The target was magnesium-dependent phosphatase 1 from Mesangiospermae, possibly a single domain of it: MGDERVKAEALQILGLFQVLPRLVVFDLDYTLWPFYCECRSKRDSPSLFKHARGIMYALKEKGIDMAIASRSPTPDIARVFLDKLELQSMFVAQVTRNSVHLG

The starting binder was a 118-residue nanobody: QVQLVESGGGLVQPGGSLRLSCVASGFTFSGYLDNWFRQAPGKEREFVAGVDSEDDDTYYADSVKGRFTVSRDDAKNTVYLQMNSLKPEDTGVYYCKRWGLNGFKTLWGQGTQVTVSS

Structure prediction before any mutation:
């Protein structure tokens, strides 16, 4: 079971809506990944919740933009983890406690 | 209209047990991620336990491991939190949180009070 099964299920669900949103906003901690970033090290190898990547692939295939809005006090760790997980390019914006990042 | 409603909270002595329920209504589809959070007076909400709907993987805060069990019943669209060996530090308002495609956002319940006191 993996990202492809989750993606396929999400696409099926998305196909049931007559109107889809233009943007989906995600929180990070305990939404995309099962931890608080402030309790981790930049040297750690992070992982996502098992459902997360497949859903993001489905949203992207449907042309739905994704953005991050996070209250994490350690946005630098969050950015490192998004890079390690190869997710930086999936999001059109990242809003953190003290900053906004585009692209 | 989608909503989450917690129930099962109450007053219990230390060492006691409670089982919380979170009933999801108005959802056409299962959530992908169901979490329990709690908030003690004057503190921020903290993660307690969660279950990923696709694999039934469970996650627990260190402070509750071995004492709490999260589970779900898809037929009833309900998520449970079994709390055993309760301690005064478990006191707080317990919230369920669901993420899924029914609304394309995180949803929170209203909370249920748990008080552990002798």

Both chains are numbered sequentially, without antibody-specific numbering. The site combined a largely hydrophobic helical surface (including target A10, I13, L14 and I55), a strand (L23 to F26), and nearby residues D27, Y30, T31, Y36, F49, K50 and H51. All structures and binding outcomes came from computation, not measurement. Each variant was built on and compared with the baseline, the best design up to that point.

L101I altered a CDR3 leucine that lay against target A10, I13 and L14. Modelled in complex with the target, the variant was seemingly a much weaker binder. It could not be placed reliably, so its contacts were unknown. Branching closer to the backbone may have spoiled the fit against the helix.

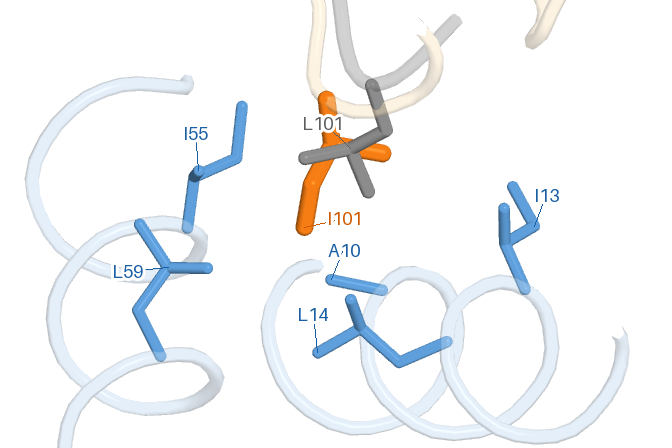
L101I beside target A10, I13 and L14, with the old side chain gray, the new one orange and target residues blue. In every panel, a dashed line is a polar contact in that particular model; some don't hold up in repeat predictions, and the text doesn't count them.

D52W+E54L replaced two CDR2 acids: D52 hydrogen-bonded to target H51 and the backbone of K50 and H51, while E54 touched target V6. The predicted interaction benefited, and this variant became the baseline. W52 kept a hydrogen bond to H51 and contacted F49, H51 and I55, while L54 grazed V6, E9 and I13. Added hydrophobic burial and less negative charge near target E9 were both plausible causes, but the substitutions were not tested separately.

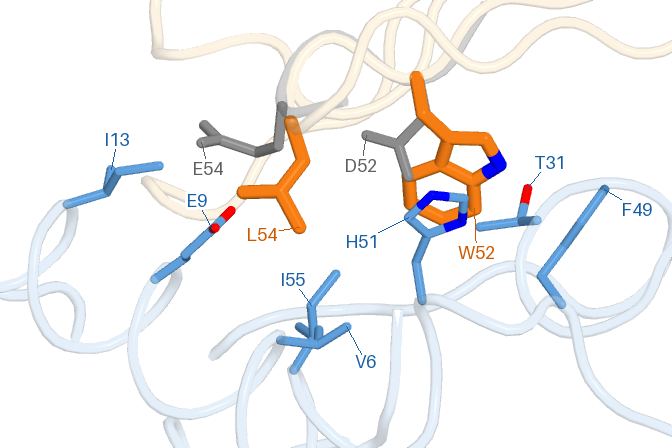
D52W+E54L near target E9, F49, H51 and I55, with the old binder laid onto the new pose.

D57N neutralized a CDR2 aspartate that touched target H51 and formed a salt bridge with K50. The predicted affinity fell. N57 still reached K50, but the salt bridge was gone, as was another between binder K97 and target D27. Since the two side chains are similar in size, the charge probably mattered.

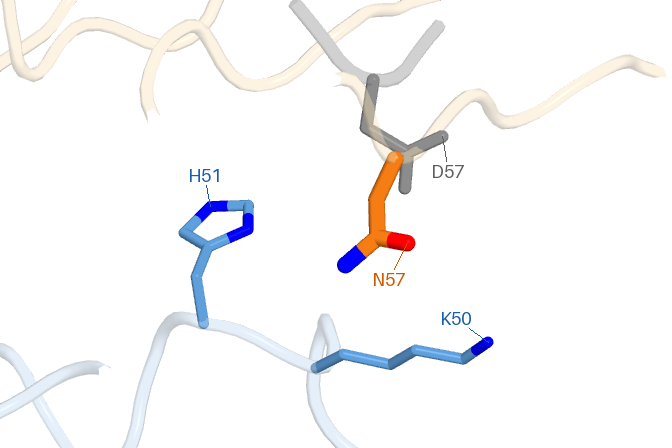
D57N beside target K50 and H51.

L54D put an acid in place of the leucine that lightly touched target V6, E9 and I13. Binding was expected to decrease sharply relative to the baseline. The pose shifted, and D54 contacted target M1 and hydrogen-bonded to H51, but sat close to E9. Repulsion between the two carboxylates likely outweighed the new bond.

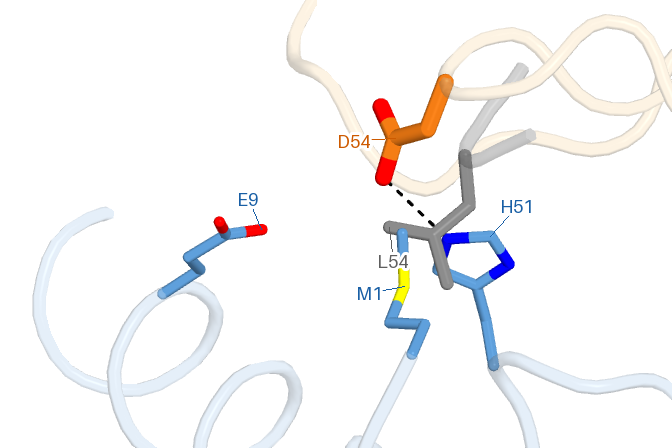
L54D near target M1, E9 and H51, with the old binder laid onto the new pose.

W99Y changed a CDR3 tryptophan that rested against target V24, F26 and T31 and hydrogen-bonded to the V25 backbone. The variant was expected to fall far short of the baseline. Y99 retained only the F26 and T31 contacts, suggesting that the larger indole was needed both to cover this surface and to bond to the strand.

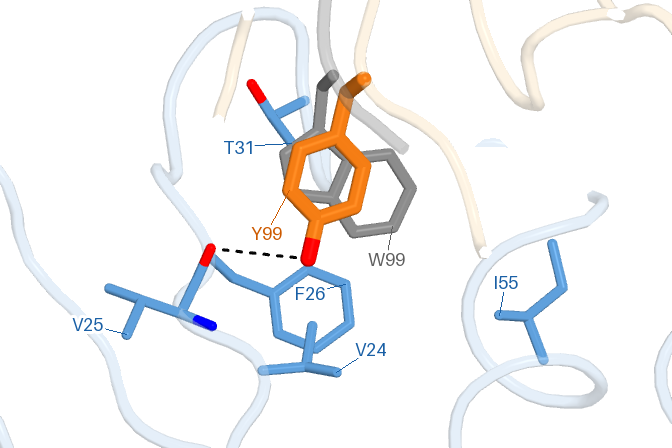
W99Y among target V24, V25, F26 and T31.

L54D+L101Y altered L54, at the margin of target V6, E9 and I13, together with L101, which now contacted target I55. The binder was predicted to underperform the baseline by a wide margin. Y101 reached A10, I13 and I55, but D54 again lay near E9. Because L54D alone had caused a large predicted loss, the tyrosine's effect could not be judged.

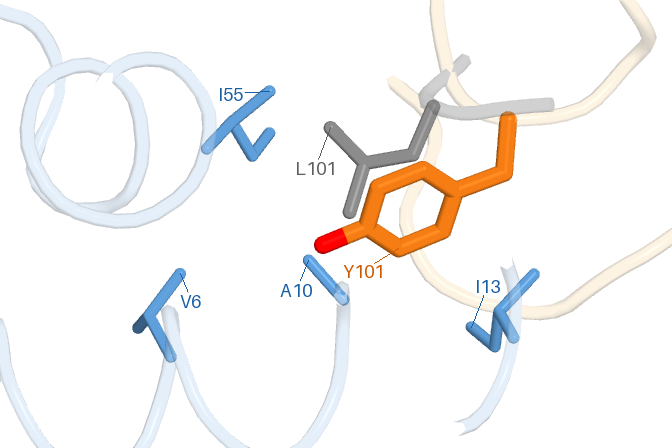
L101Y near target A10, I13 and I55, with the old binder laid onto the new pose.

W52F shrank the ring that contacted target F49, H51 and I55 and hydrogen-bonded to H51. The modelled variant appeared to be a weaker binder. F52 kept F49 and H51 but lost I55 and the hydrogen bond, consistent with phenylalanine's shorter reach and lack of a ring NH.

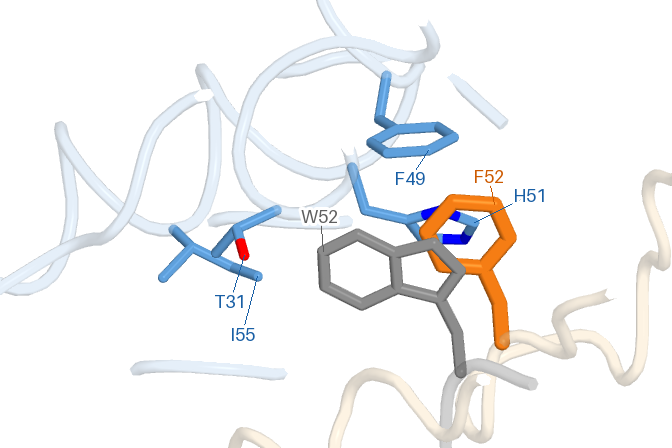
W52F beside target F49, H51 and I55.

W52N+G103R replaced the same tryptophan along with a CDR3 glycine that skimmed target P21 and L23 to V25. The predicted interaction suffered greatly. N52 hydrogen-bonded to H51 but missed F49 and I55, and R103 found no consistent partner. Loss of the aromatic surface may have contributed, although the arginine could also have been responsible.

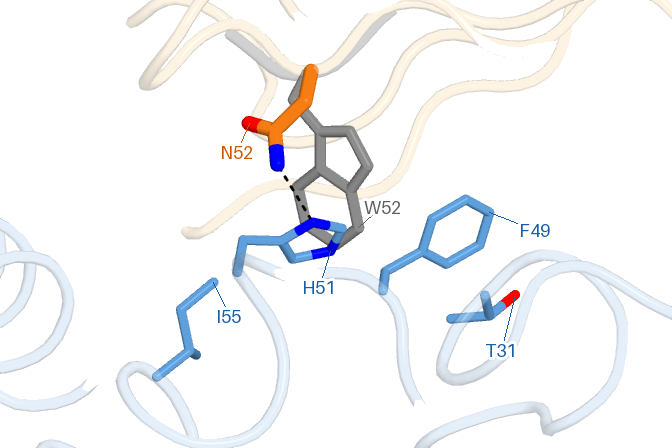
W52N near target F49, H51 and I55.

L33T introduced a small polar side chain at a CDR1 leucine that contacted target T31. The computed affinity dropped steeply. No dependable binding arrangement emerged, so the cause was uncertain, but leucine's size and shape may have helped seat the loop.

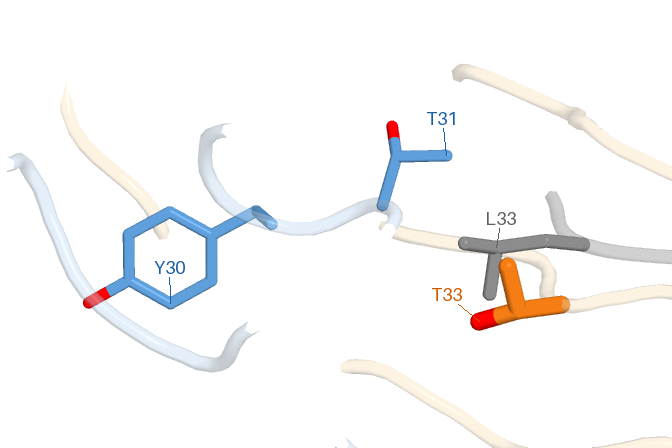
L33T beside target Y30 and T31.

Y32K changed a CDR1 tyrosine that had no persistent target contact in this baseline. Binding was expected to decrease greatly. K32 also lacked a partner, and binder D57 lost touch with target K50 and H51. A charge may have been poorly suited to the vicinity of target I13 and I55, though the contacts did not establish this.

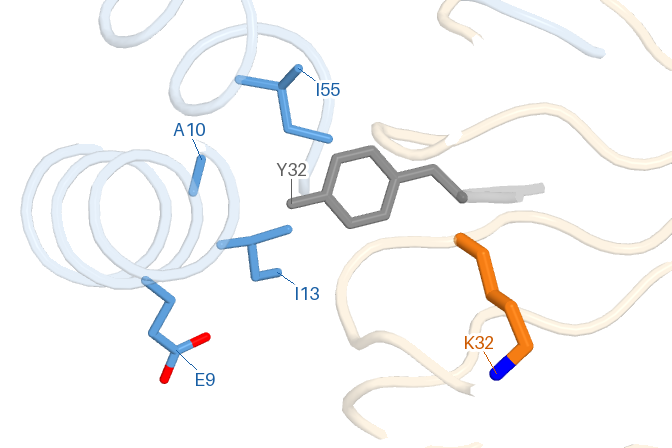
Y32K near target E9, A10, I13 and I55.

Y59H exchanged the CDR2 ring that lay against target F49. The variant was expected to surpass the baseline, and it was carried forward. H59 also contacted F49 and nothing else changed at the interface, so the contacts did not explain the gain.

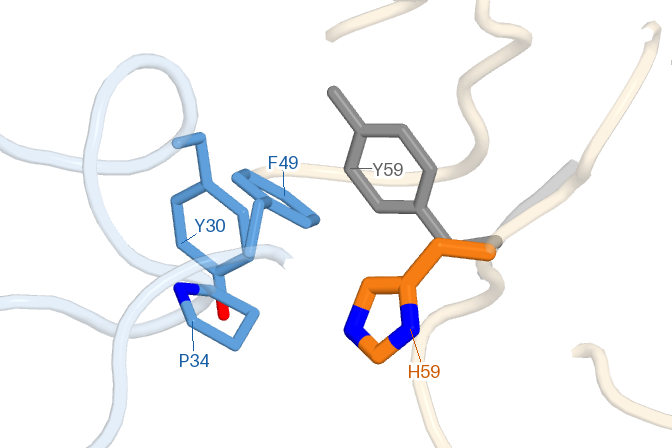
Y59H near target Y30, P34 and F49.

G103S added a small side chain at a glycine with no regular target contact in this baseline. The binder was predicted to underperform the baseline severely. S103 made no lasting contact either, and binder W52 lost target F49. These changes gave no clear reason for so large an effect.

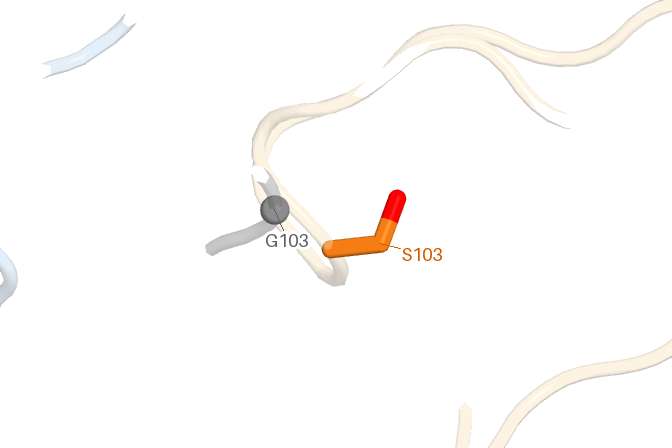
G103S, with no target residue close enough to be drawn.

Y32I replaced the CDR1 tyrosine that still lacked a stable partner. In the model, the variant was seemingly a stronger binder, and it became the baseline. I32 contacted target I13, and binder F104 gained target V25. A compact aliphatic side chain probably suited this hydrophobic helical surface better than tyrosine or lysine did.

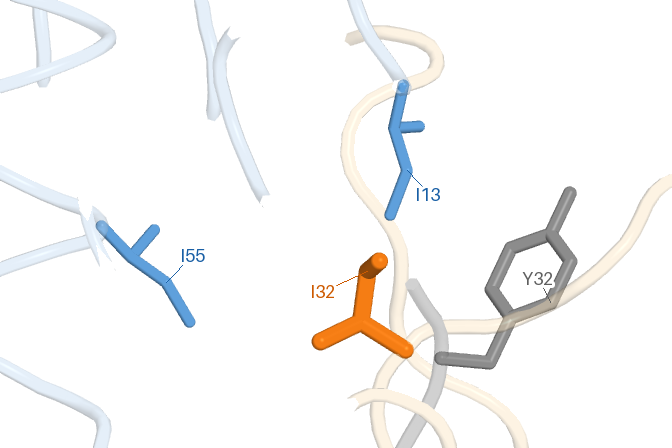
Y32I beside target I13 and I55.

F29V+G103Y altered F29, which rested against target F17, and G103, which brushed target P21 and L23 to V25. The predicted interaction was essentially unaffected, and the baseline was retained. V29 only grazed F17, and Y103 only grazed L23. The two effects may have offset each other, but glycine did not appear strictly required at 103.

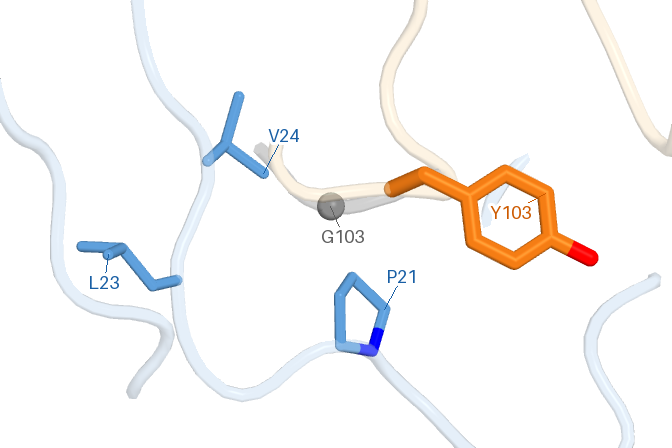
G103Y near target P21, L23 and V24.

N102W enlarged a CDR3 asparagine in marginal contact with target F17 and P21. The predicted affinity stayed about where it was, and the substitution was not kept. W102 lay against F17, but this contact may have been too exposed to add much.

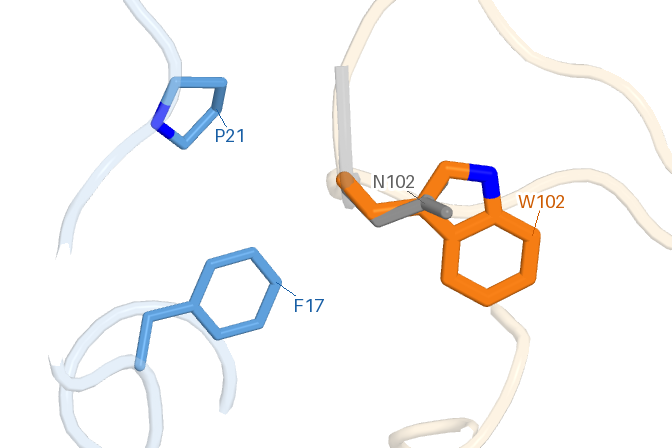
N102W beside target F17 and P21.

L33F placed an aromatic ring at the leucine contacting target T31. Binding was expected to decrease steeply relative to the baseline. F33 touched both T31 and F49, but binder N35 lost its hydrogen bond to the target Y30 backbone, and binder F104 lost target V25. Together with L33T, this suggested a space closely fitted to leucine.

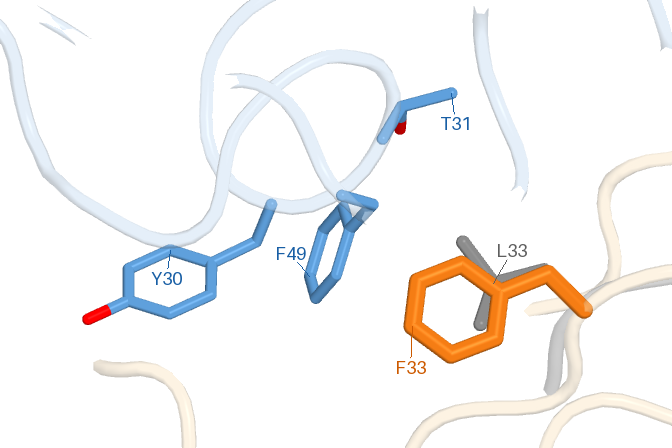
L33F among target Y30, T31 and F49.

F104K put a charged side chain in place of the CDR3 phenylalanine that touched target V25. The variant was expected to roughly equal the baseline, which was retained. K104 had no consistent target contact, implying that the phenylalanine's contact had contributed little.

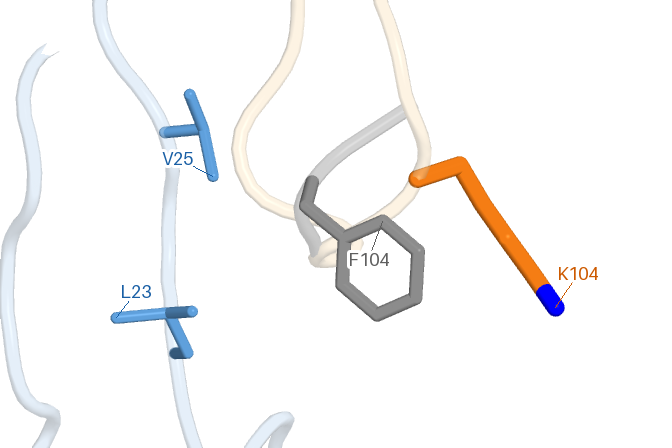
F104K near target L23 and V25.

The best design overall carried Y32I+D52W+E54L+Y59H. Its interface was modelled with confidence, and it was predicted to bind far better than the starting nanobody: QVQLVESGGGLVQPGGSLRLSCVASGFTFSGILDNWFRQAPGKEREFVAGVWSLDDDTHYADSVKGRFTVSRDDAKNTVYLQMNSLKPEDTGVYYCKRWGLNGFKTLWGQGTQVTVSS

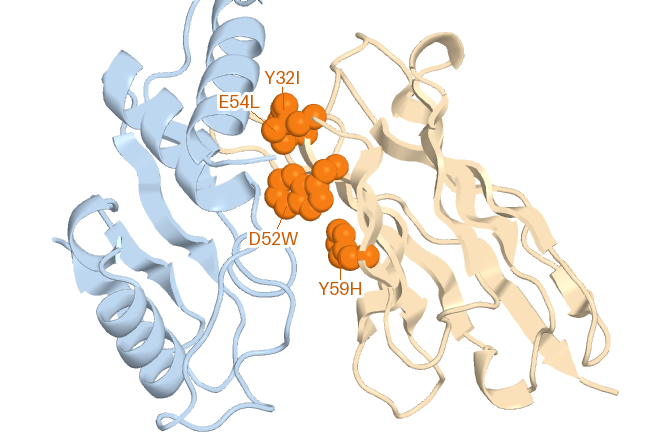
The final complex, with the target pale blue, the binder pale orange and side chains that differ from the start shown as orange spheres.

The predictions favored two binder tryptophans that combined broad contact with a hydrogen bond: W52 at target F49 and H51, and W99 at target F26, T31, I55 and the V25 backbone. Around them, they favored aliphatic side chains, namely I32 against target I13, L33 against T31, L54 near E9 and I55, and L101 against L14 and L59. They also preferred an acid at binder 57, paired with target K50, and histidine over tyrosine at 59, beside target F49. Binder N35, F47, D55 and K97 made further hydrogen bonds or salt bridges but were never varied.

The predictions disfavored smaller rings at binder 52 and 99, aspartate at 54 near target E9, lysine at 32, threonine or phenylalanine at 33, isoleucine at 101 and, for unclear reasons, serine at 103. Positions 102 and 104 each tolerated a very different side chain. Overall, close fit and complementary charge appeared to matter more than additional contacts.